Changes to a nanobody against a KTSC domain-containing protein

The target was a KTSC domain-containing protein from Bacillota, possibly a single domain of it.

Target sequence: MGGTAMKKSIDGKVINMDFVEGKTLSTVGYDDESKVLAIEFTRGPVHVYNEVPKNVFDELLKAPSPDVYFDEKIRYVYKNRRVW

Starting nanobody, numbered sequentially: QVQLVESGGGSVQAGGSLRLSCAASGTTSSIALYGWFRQAPGKEREGVAALRVSNGREYYADSVKGRFTVSLDNAKNTVYLQMNSLKPEDTALYYCAALGRGSRSLKSNGTFTYWGQGTQVTVSA

Predicted structure:
């Protein structure tokens, strides 16, 4: 019964955004129904990544460096667009 | 290694204001992020606001954006939550939390490590 996420409306969906300790990533969230990964960068922009498997989100949250995981496993793998 | 103590909670009528304080002690130089969370009876705990220490960036849940302001007095190791235009829906137990730097007490997954015991905020119609 205890969450640490902030609810935010992203791309028309309410997504729970969790904080990560990263130099380039600030918050991340996942919508299981649509398989969308949402990322808020420390510089402000928000991007959505399409067709992301749930295990990729789980691994990002557990990674020793979320920035490194994102750069290696997400950034150039999934189609994405800036939504804010 | 870090203790957090909230204060400033209380009862107020809708439209009113309250300012919560969170005094941090211990190894506070290792704190990367301060957060405010709340939990109403029967609901999941949710994030309200947060502040990243390195650059001062503030984060807000959509439900409080424009009404609440988080701030840090780094010299006093005290985090504040200024709550304006309060609504009955803001009634909850409010917690201060911190995410520390360092490999053993810190996870890259964004889980806050240190938590206060909470202060009650009650907003009546």
């Amino acid at each position: 019964m205890g969450g640490t996420a902030m609810k935010k409306s992203i791309d028309g969906k309410v997504i729970n955004m969790d904080f990560v300790e990263g130099k380039t990533l600030s918050t991340v969230g996942y919508d299981d129904e649509s398989k969308v990964l949402a990322i808020e960068f420390t510089r402000g922009p928000v991007h959505v990544y399409n067709e992301v498997p749930k295990n990729v989100f789980d691994e990002l949250l557990k990674a020793p460096s979320p920035d490194v995981y994102f750069d290696e496993k997400i950034r150039y793998v999934y189609k994405n667009r800036r939504v804010w | 290694q870090v203790q957090l103590v909230e204060s400033g909670g209380g009862s107020v009528q809708a439209g009113g204001s309250l300012r919560l304080s969170c005094a941090a002690s211990g190894t506070t130089s290792s704190i990367a992020l301060y957060g405010w969370f709340r939990q109403a009876p029967g609901k999941e705990r949710e994030g309200v606001a947060a502040l990243r220490v390195s650059n001062g960036r503030e984060y807000y849940a959509d439900s409080v954006k424009g009404r609440f302001t988080v701030s840090l007095d780094n010299a006093k190791n005290t985090v504040y939550l200024q709550m304006n235009s309060l609504k009955p829906e803001d009634t909850a137990l409010y917690y201060c939390a911190a995410l520390g730097r360092g490999s053993r007490s810190l996870k890259s997954n964004g889980t806050f490590t240190y938590w206060g015991q909470g202060t009650q905020v009650t907003v009546s119609a």

All structures and binding effects described here were computed predictions, not measurements.

Trial 1. With N109W in CDR3, binding was predicted to be poorer. The asparagine had rested against target L61 and shared a backbone hydrogen bond with it. The variant could not be placed reliably on the target, so any difficulty in fitting the bulky indole remained conjecture. The starting design stayed the incumbent.

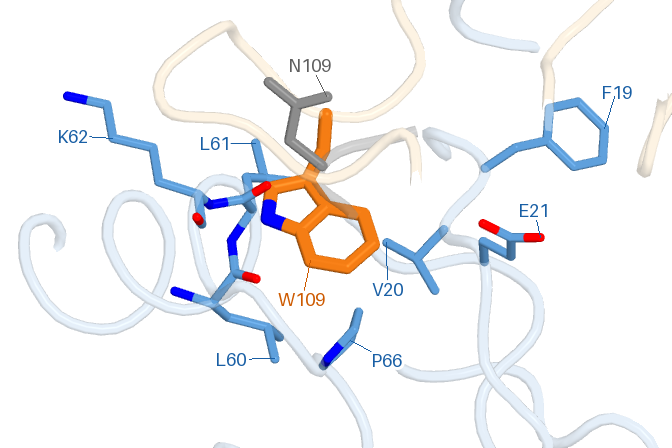
N109W laid onto the earlier pose near target F19, V20 and L61, with the old side chain gray, the new one orange and target residues blue. Here and below, any dashes link polar atoms that lie close in one sampled model; the discussion ignores those that don't recur across predictions.

Trial 2. Upon R52L + S108G + N109D, the modelled complex formed far less readily. In CDR2, R52 had hydrogen-bonded to target S26 and the V20 backbone, which a leucine side chain cannot do. In CDR3, S108 had grazed target L61 beside N109. No dependable pose emerged, and the changes, whose effects could not be separated, were discarded.

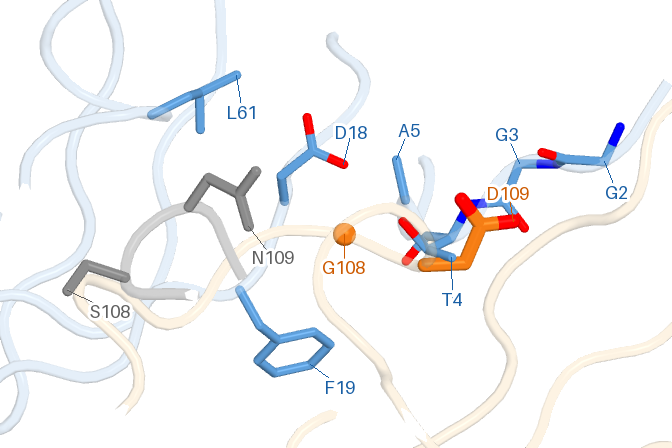
N109D and S108G laid onto the earlier pose near target T4, D18, F19 and L61.

Trial 3. Adding G100A + N109G + T113N to CDR3 left predicted binding about the same. Position 100 still only brushed target E21, and 113 had no lasting contact. G109 gave up target L61, while binder R104 gained a hydrogen bond to the target A63 backbone. The L61 contact thus seemed dispensable or replaceable. The incumbent was retained.

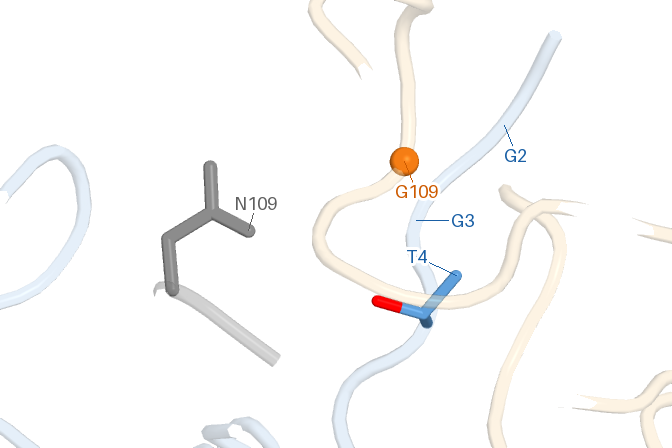
N109G near target G2, G3 and T4, with the old binder laid onto the new pose.

Trial 4. With A50S + Y59W + G110V, binding was likely to be far poorer. Binder A50 had touched target F19, and G110 had shared a backbone hydrogen bond with that residue. In CDR2, Y59 had lain against target M6, F19, S26, T27 and E40. Added polarity or bulk around F19 may have been disruptive, but without a trustworthy pose the cause stayed open. Nothing was kept.

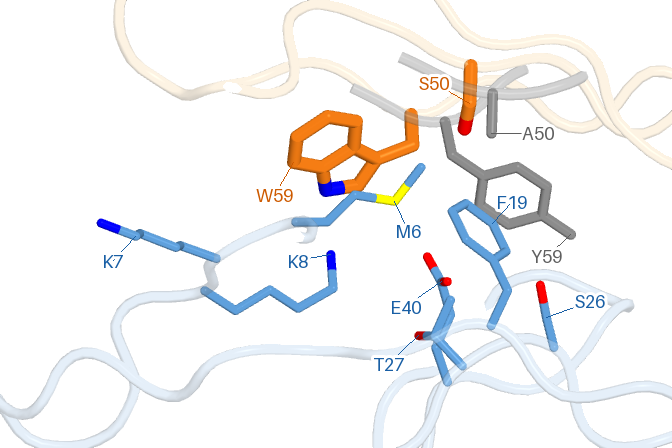
Y59W and A50S with target M6, F19, S26, T27 and E40.

Trial 5. Upon R52I, the complex was predicted to form far less readily, and its pose was uncertain. This single change showed that the arginine mattered in its own right. Shorter, branched and nonpolar, isoleucine presumably could not replace its reach toward target V20 and S26. The incumbent stood.

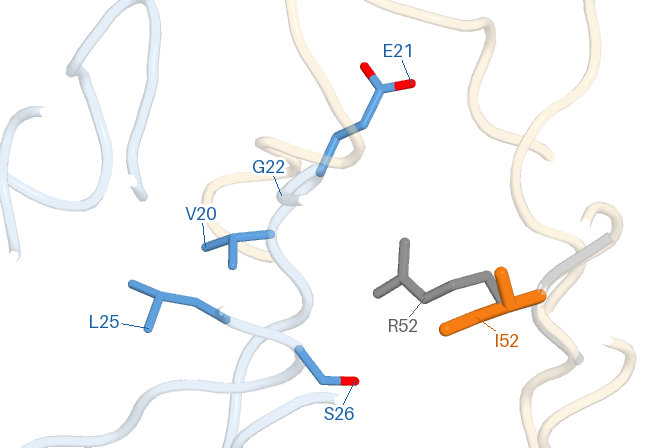
R52I laid onto the earlier pose near target V20, E21, G22 and S26.

Trial 6. Adding F112W to CDR3 made predicted binding tighter. Phenylalanine had packed against target F19, and tryptophan kept that contact while also reaching target T4. The broader ring probably helped by bridging the aromatic side chain and the target's N-terminal segment. This variant became the incumbent.

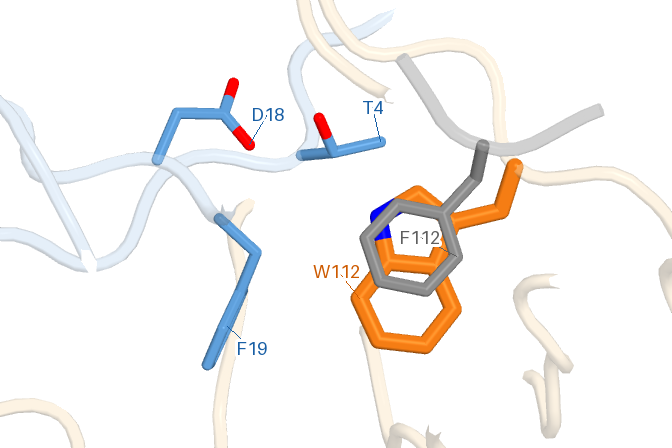
F112W with target T4, D18 and F19.

Trial 7. With S54D + Y59F + T111V, binding was expected to be far better. Binder F59 kept the tyrosine's packing but shed its hydrogen bond to target S26. In CDR3, V111 settled against target F19 and V20, where threonine had made no stable contact; position 54 remained unengaged. Binder R52, R57 and L99 gained packing against target T42, G44 and E21, respectively, while framework Y60 lost a backbone hydrogen bond to target K8 and K65 moved away from that like charge. Replacing hydroxyls with nonpolar surface near F19 was a plausible benefit, though no change was tested alone. All three entered the incumbent.

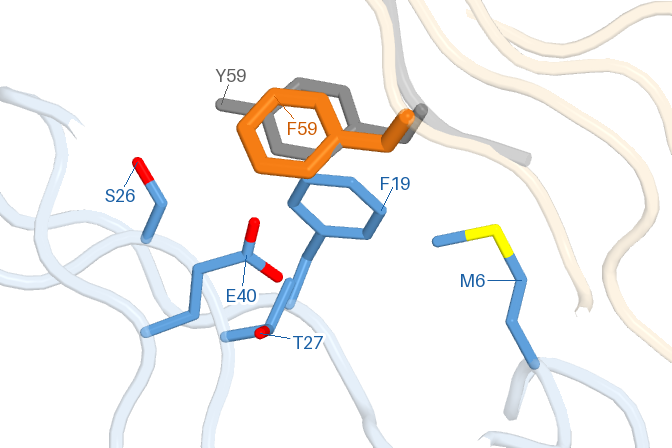
Y59F with target M6, F19, S26, T27 and E40.

Trial 8. Upon R57K + R101Y + L106S, the modelled complex formed more readily. In CDR2, K57 preserved the salt bridge to target E40 and hydrogen bonds to the F41 and G44 backbones, but not the one to T42. In CDR3, Y101 lay against target E21, which arginine had only skimmed, while G102 lost its backbone hydrogen bond there. Position 106 had no steady contact before or after. Binder Y60 and K65 returned to target K8. The new aromatic packing may have contributed, and the whole set was carried forward.

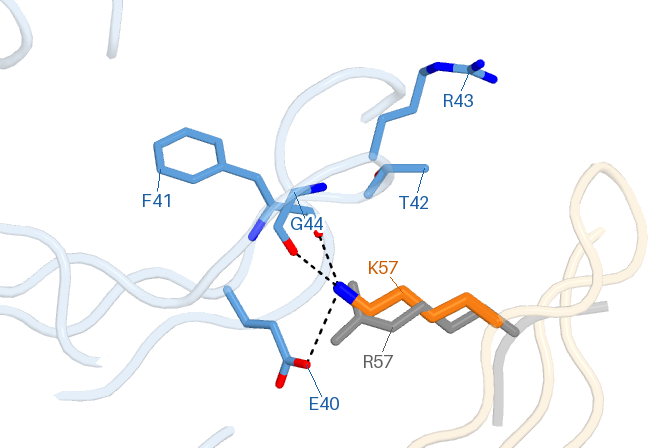
R57K with target E40, F41, T42, R43 and G44.

Trial 9. Adding R52I + K57R + N109G made predicted binding weaker. Binder I52 scarcely reached target S26 and T42, and nearby N55 lost its hydrogen bond to the T42 backbone. R57 maintained the salt bridge to target E40, while G109 gave up only a faint contact with target T4. Given trial 5, the loss of R52 was the likeliest cause. The incumbent was unchanged.

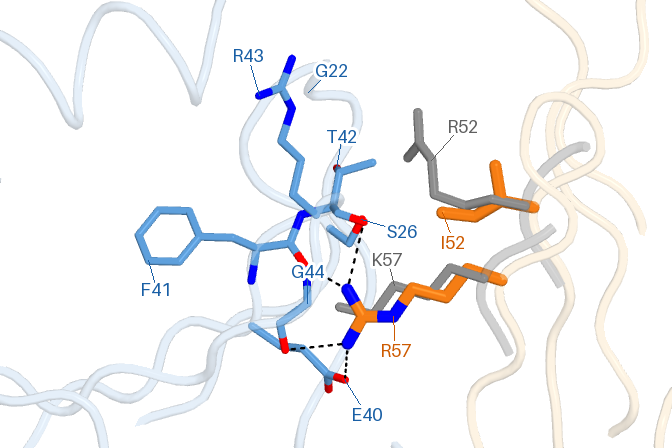
K57R and R52I with target S26, E40, T42 and G44.

Trial 10. With L33I + R52E + R104S, binding was likely to be far poorer. In CDR1, I33 still met target F19, and CDR3 position 104 stayed free. Binder E52 retained a hydrogen bond to target S26 but lost the packing against T42; N55 and K57 also loosened from target T42 and E40. A bond to S26 therefore seemed insufficient without arginine's length or positive charge. The set was dropped.

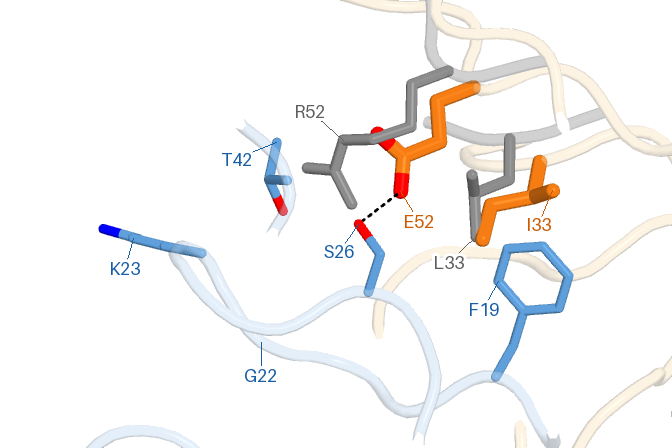
R52E and L33I with target F19, G22, K23, S26 and T42.

Trial 11. Upon R52G, the complex was predicted to form far less readily, with no reliable pose. Glycine offered no side chain for target S26 or T42. Since removing the side chain also hurt, crowding alone was unlikely to explain the earlier result with isoleucine. The incumbent kept R52.

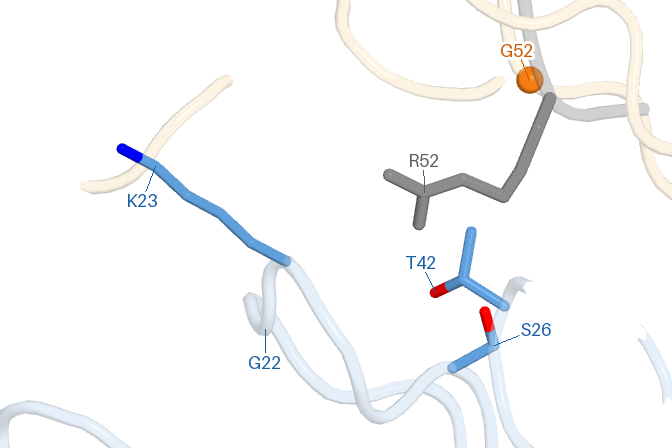
R52G with target G22, K23, S26 and T42.

Trial 12. Adding N55L + S108H + N109W made predicted binding far weaker. Binder L55 exchanged the hydrogen bond to target T42 for packing. H108 left target M1 for D18 and L61, W109 spread over target F19, V20 and E21, and binder K107 reached target E21 and P66. Meanwhile binder R52 lost target S26 and T42, and K57 lost its packing against E40. The CDR3 gains apparently could not offset the CDR2 losses, and none was kept.

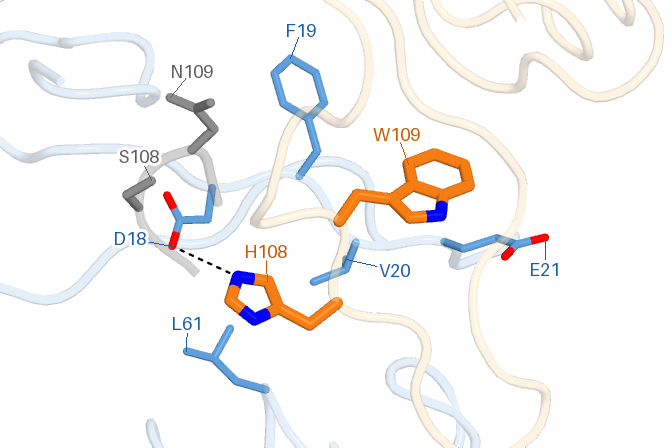
S108H and N109W near target D18, F19, V20, E21 and L61, with the old binder laid onto the new pose.

Trial 13. With R52T + Y101R + R104Y, binding was expected to be far poorer. The pose shifted: binder T52 had no steady partner, R101 only grazed target E21, and the previously free position 104 now covered target F19, V20 and E21. Binder N55 and K57 again lost contacts with target T42 and E40. The result fitted a need for R52, although either CDR3 change could have contributed. The incumbent remained.

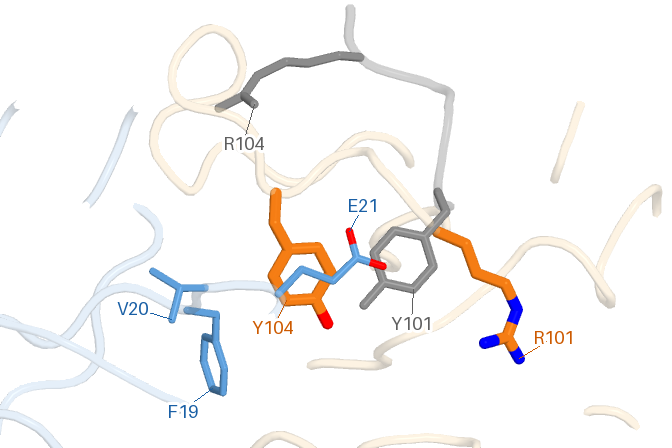
R104Y and Y101R near target F19, V20 and E21, with the old binder laid onto the new pose.

Trial 14. Upon A50M + L99K + N109I, the modelled complex formed far less readily. Binder M50 touched target M6 instead of F19, K99 added a salt bridge to target E21, and I109 met target D18, V20 and L61. Binder R52 rearranged toward target F19, and N55 lost its bond to T42. Larger side chains may have disturbed the fit, but the contacts singled out no cause. The changes were discarded.

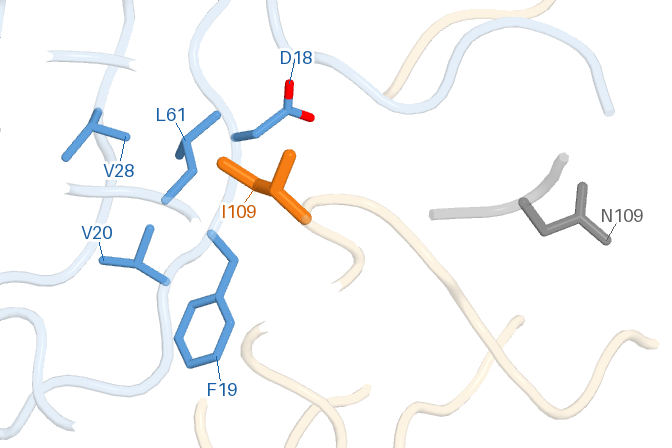
N109I near target D18, F19, V20 and L61, with the old binder laid onto the new pose.

Trial 15. Adding K57Y made predicted binding far weaker. Tyrosine leaned against target R43 and G44 but forfeited the E40 salt bridge and the hydrogen bonds to the F41 and G44 backbones. Lysine and arginine had each supplied these, suggesting that the site needed a long, positively charged donor. The incumbent kept K57.

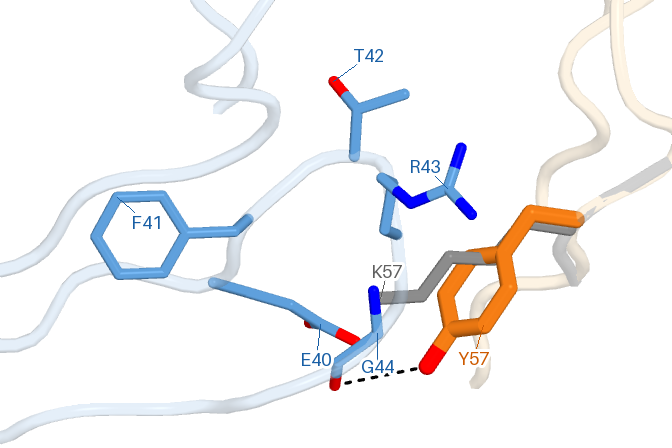
K57Y with target E40, F41, R43 and G44.

Trial 16. With L33M + N55E + V111M, binding was likely to be far poorer. Binder M33 still touched target F19. E55 traded its hydrogen bond to the target T42 backbone for packing and a salt bridge with R43. M111 kept target F19 and V20 but lost E21, as did binder L99. The new charge pair seemingly did not repay these losses, and the set was not kept.

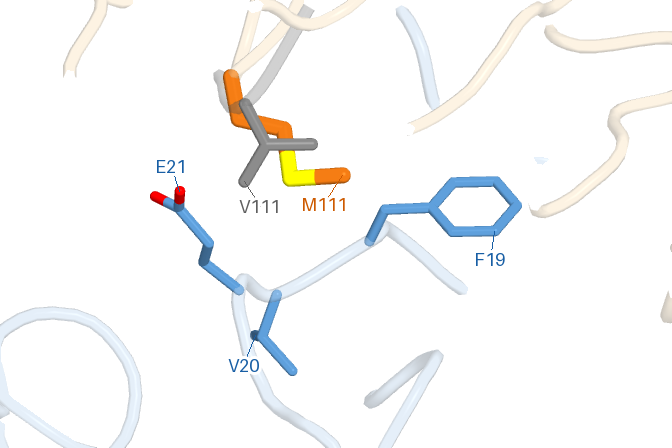
V111M with target F19, V20 and E21.

The best design was that of trial 8, carrying S54D + R57K + Y59F + R101Y + L106S + T111V + F112W. It was predicted to bind far better than the start, with a confidently modelled interface.

Final sequence: QVQLVESGGGSVQAGGSLRLSCAASGTTSSIALYGWFRQAPGKEREGVAALRVDNGKEFYADSVKGRFTVSLDNAKNTVYLQMNSLKPEDTALYYCAALGYGSRSSKSNGVWTYWGQGTQVTVSA

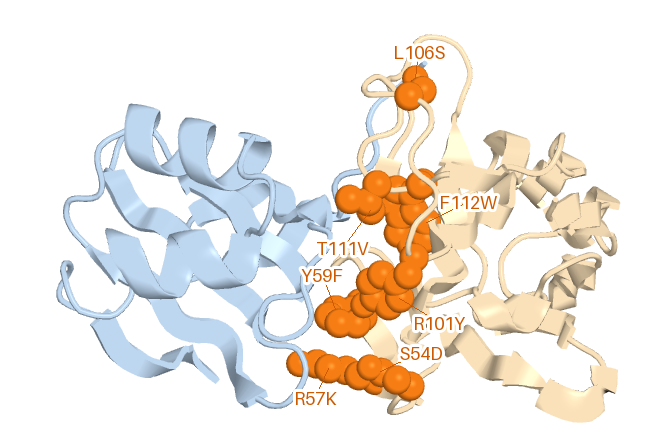
The final complex, with the target pale blue, the binder pale orange and side chains differing from the start as orange spheres.

The predictions favored a nonpolar cluster around target F19, made of binder L33, A50, F59, V111 and W112, with the tryptophan extending to target T4. In CDR2 they favored arginine at 52 for target S26 and T42, and lysine or arginine at 57 for target E40 and the adjacent backbone. More tentatively, they favored N55 for the target T42 backbone and packing by L99 and Y101 against target E21. Framework R45, G47 and D62 supplied backbone hydrogen bonds along the target's N-terminal segment, and their replacement went untested. The predictions argued against replacing R52, removing the charge at 57, placing bulky residues at 109, or gaining CDR3 contacts at the expense of those in CDR2.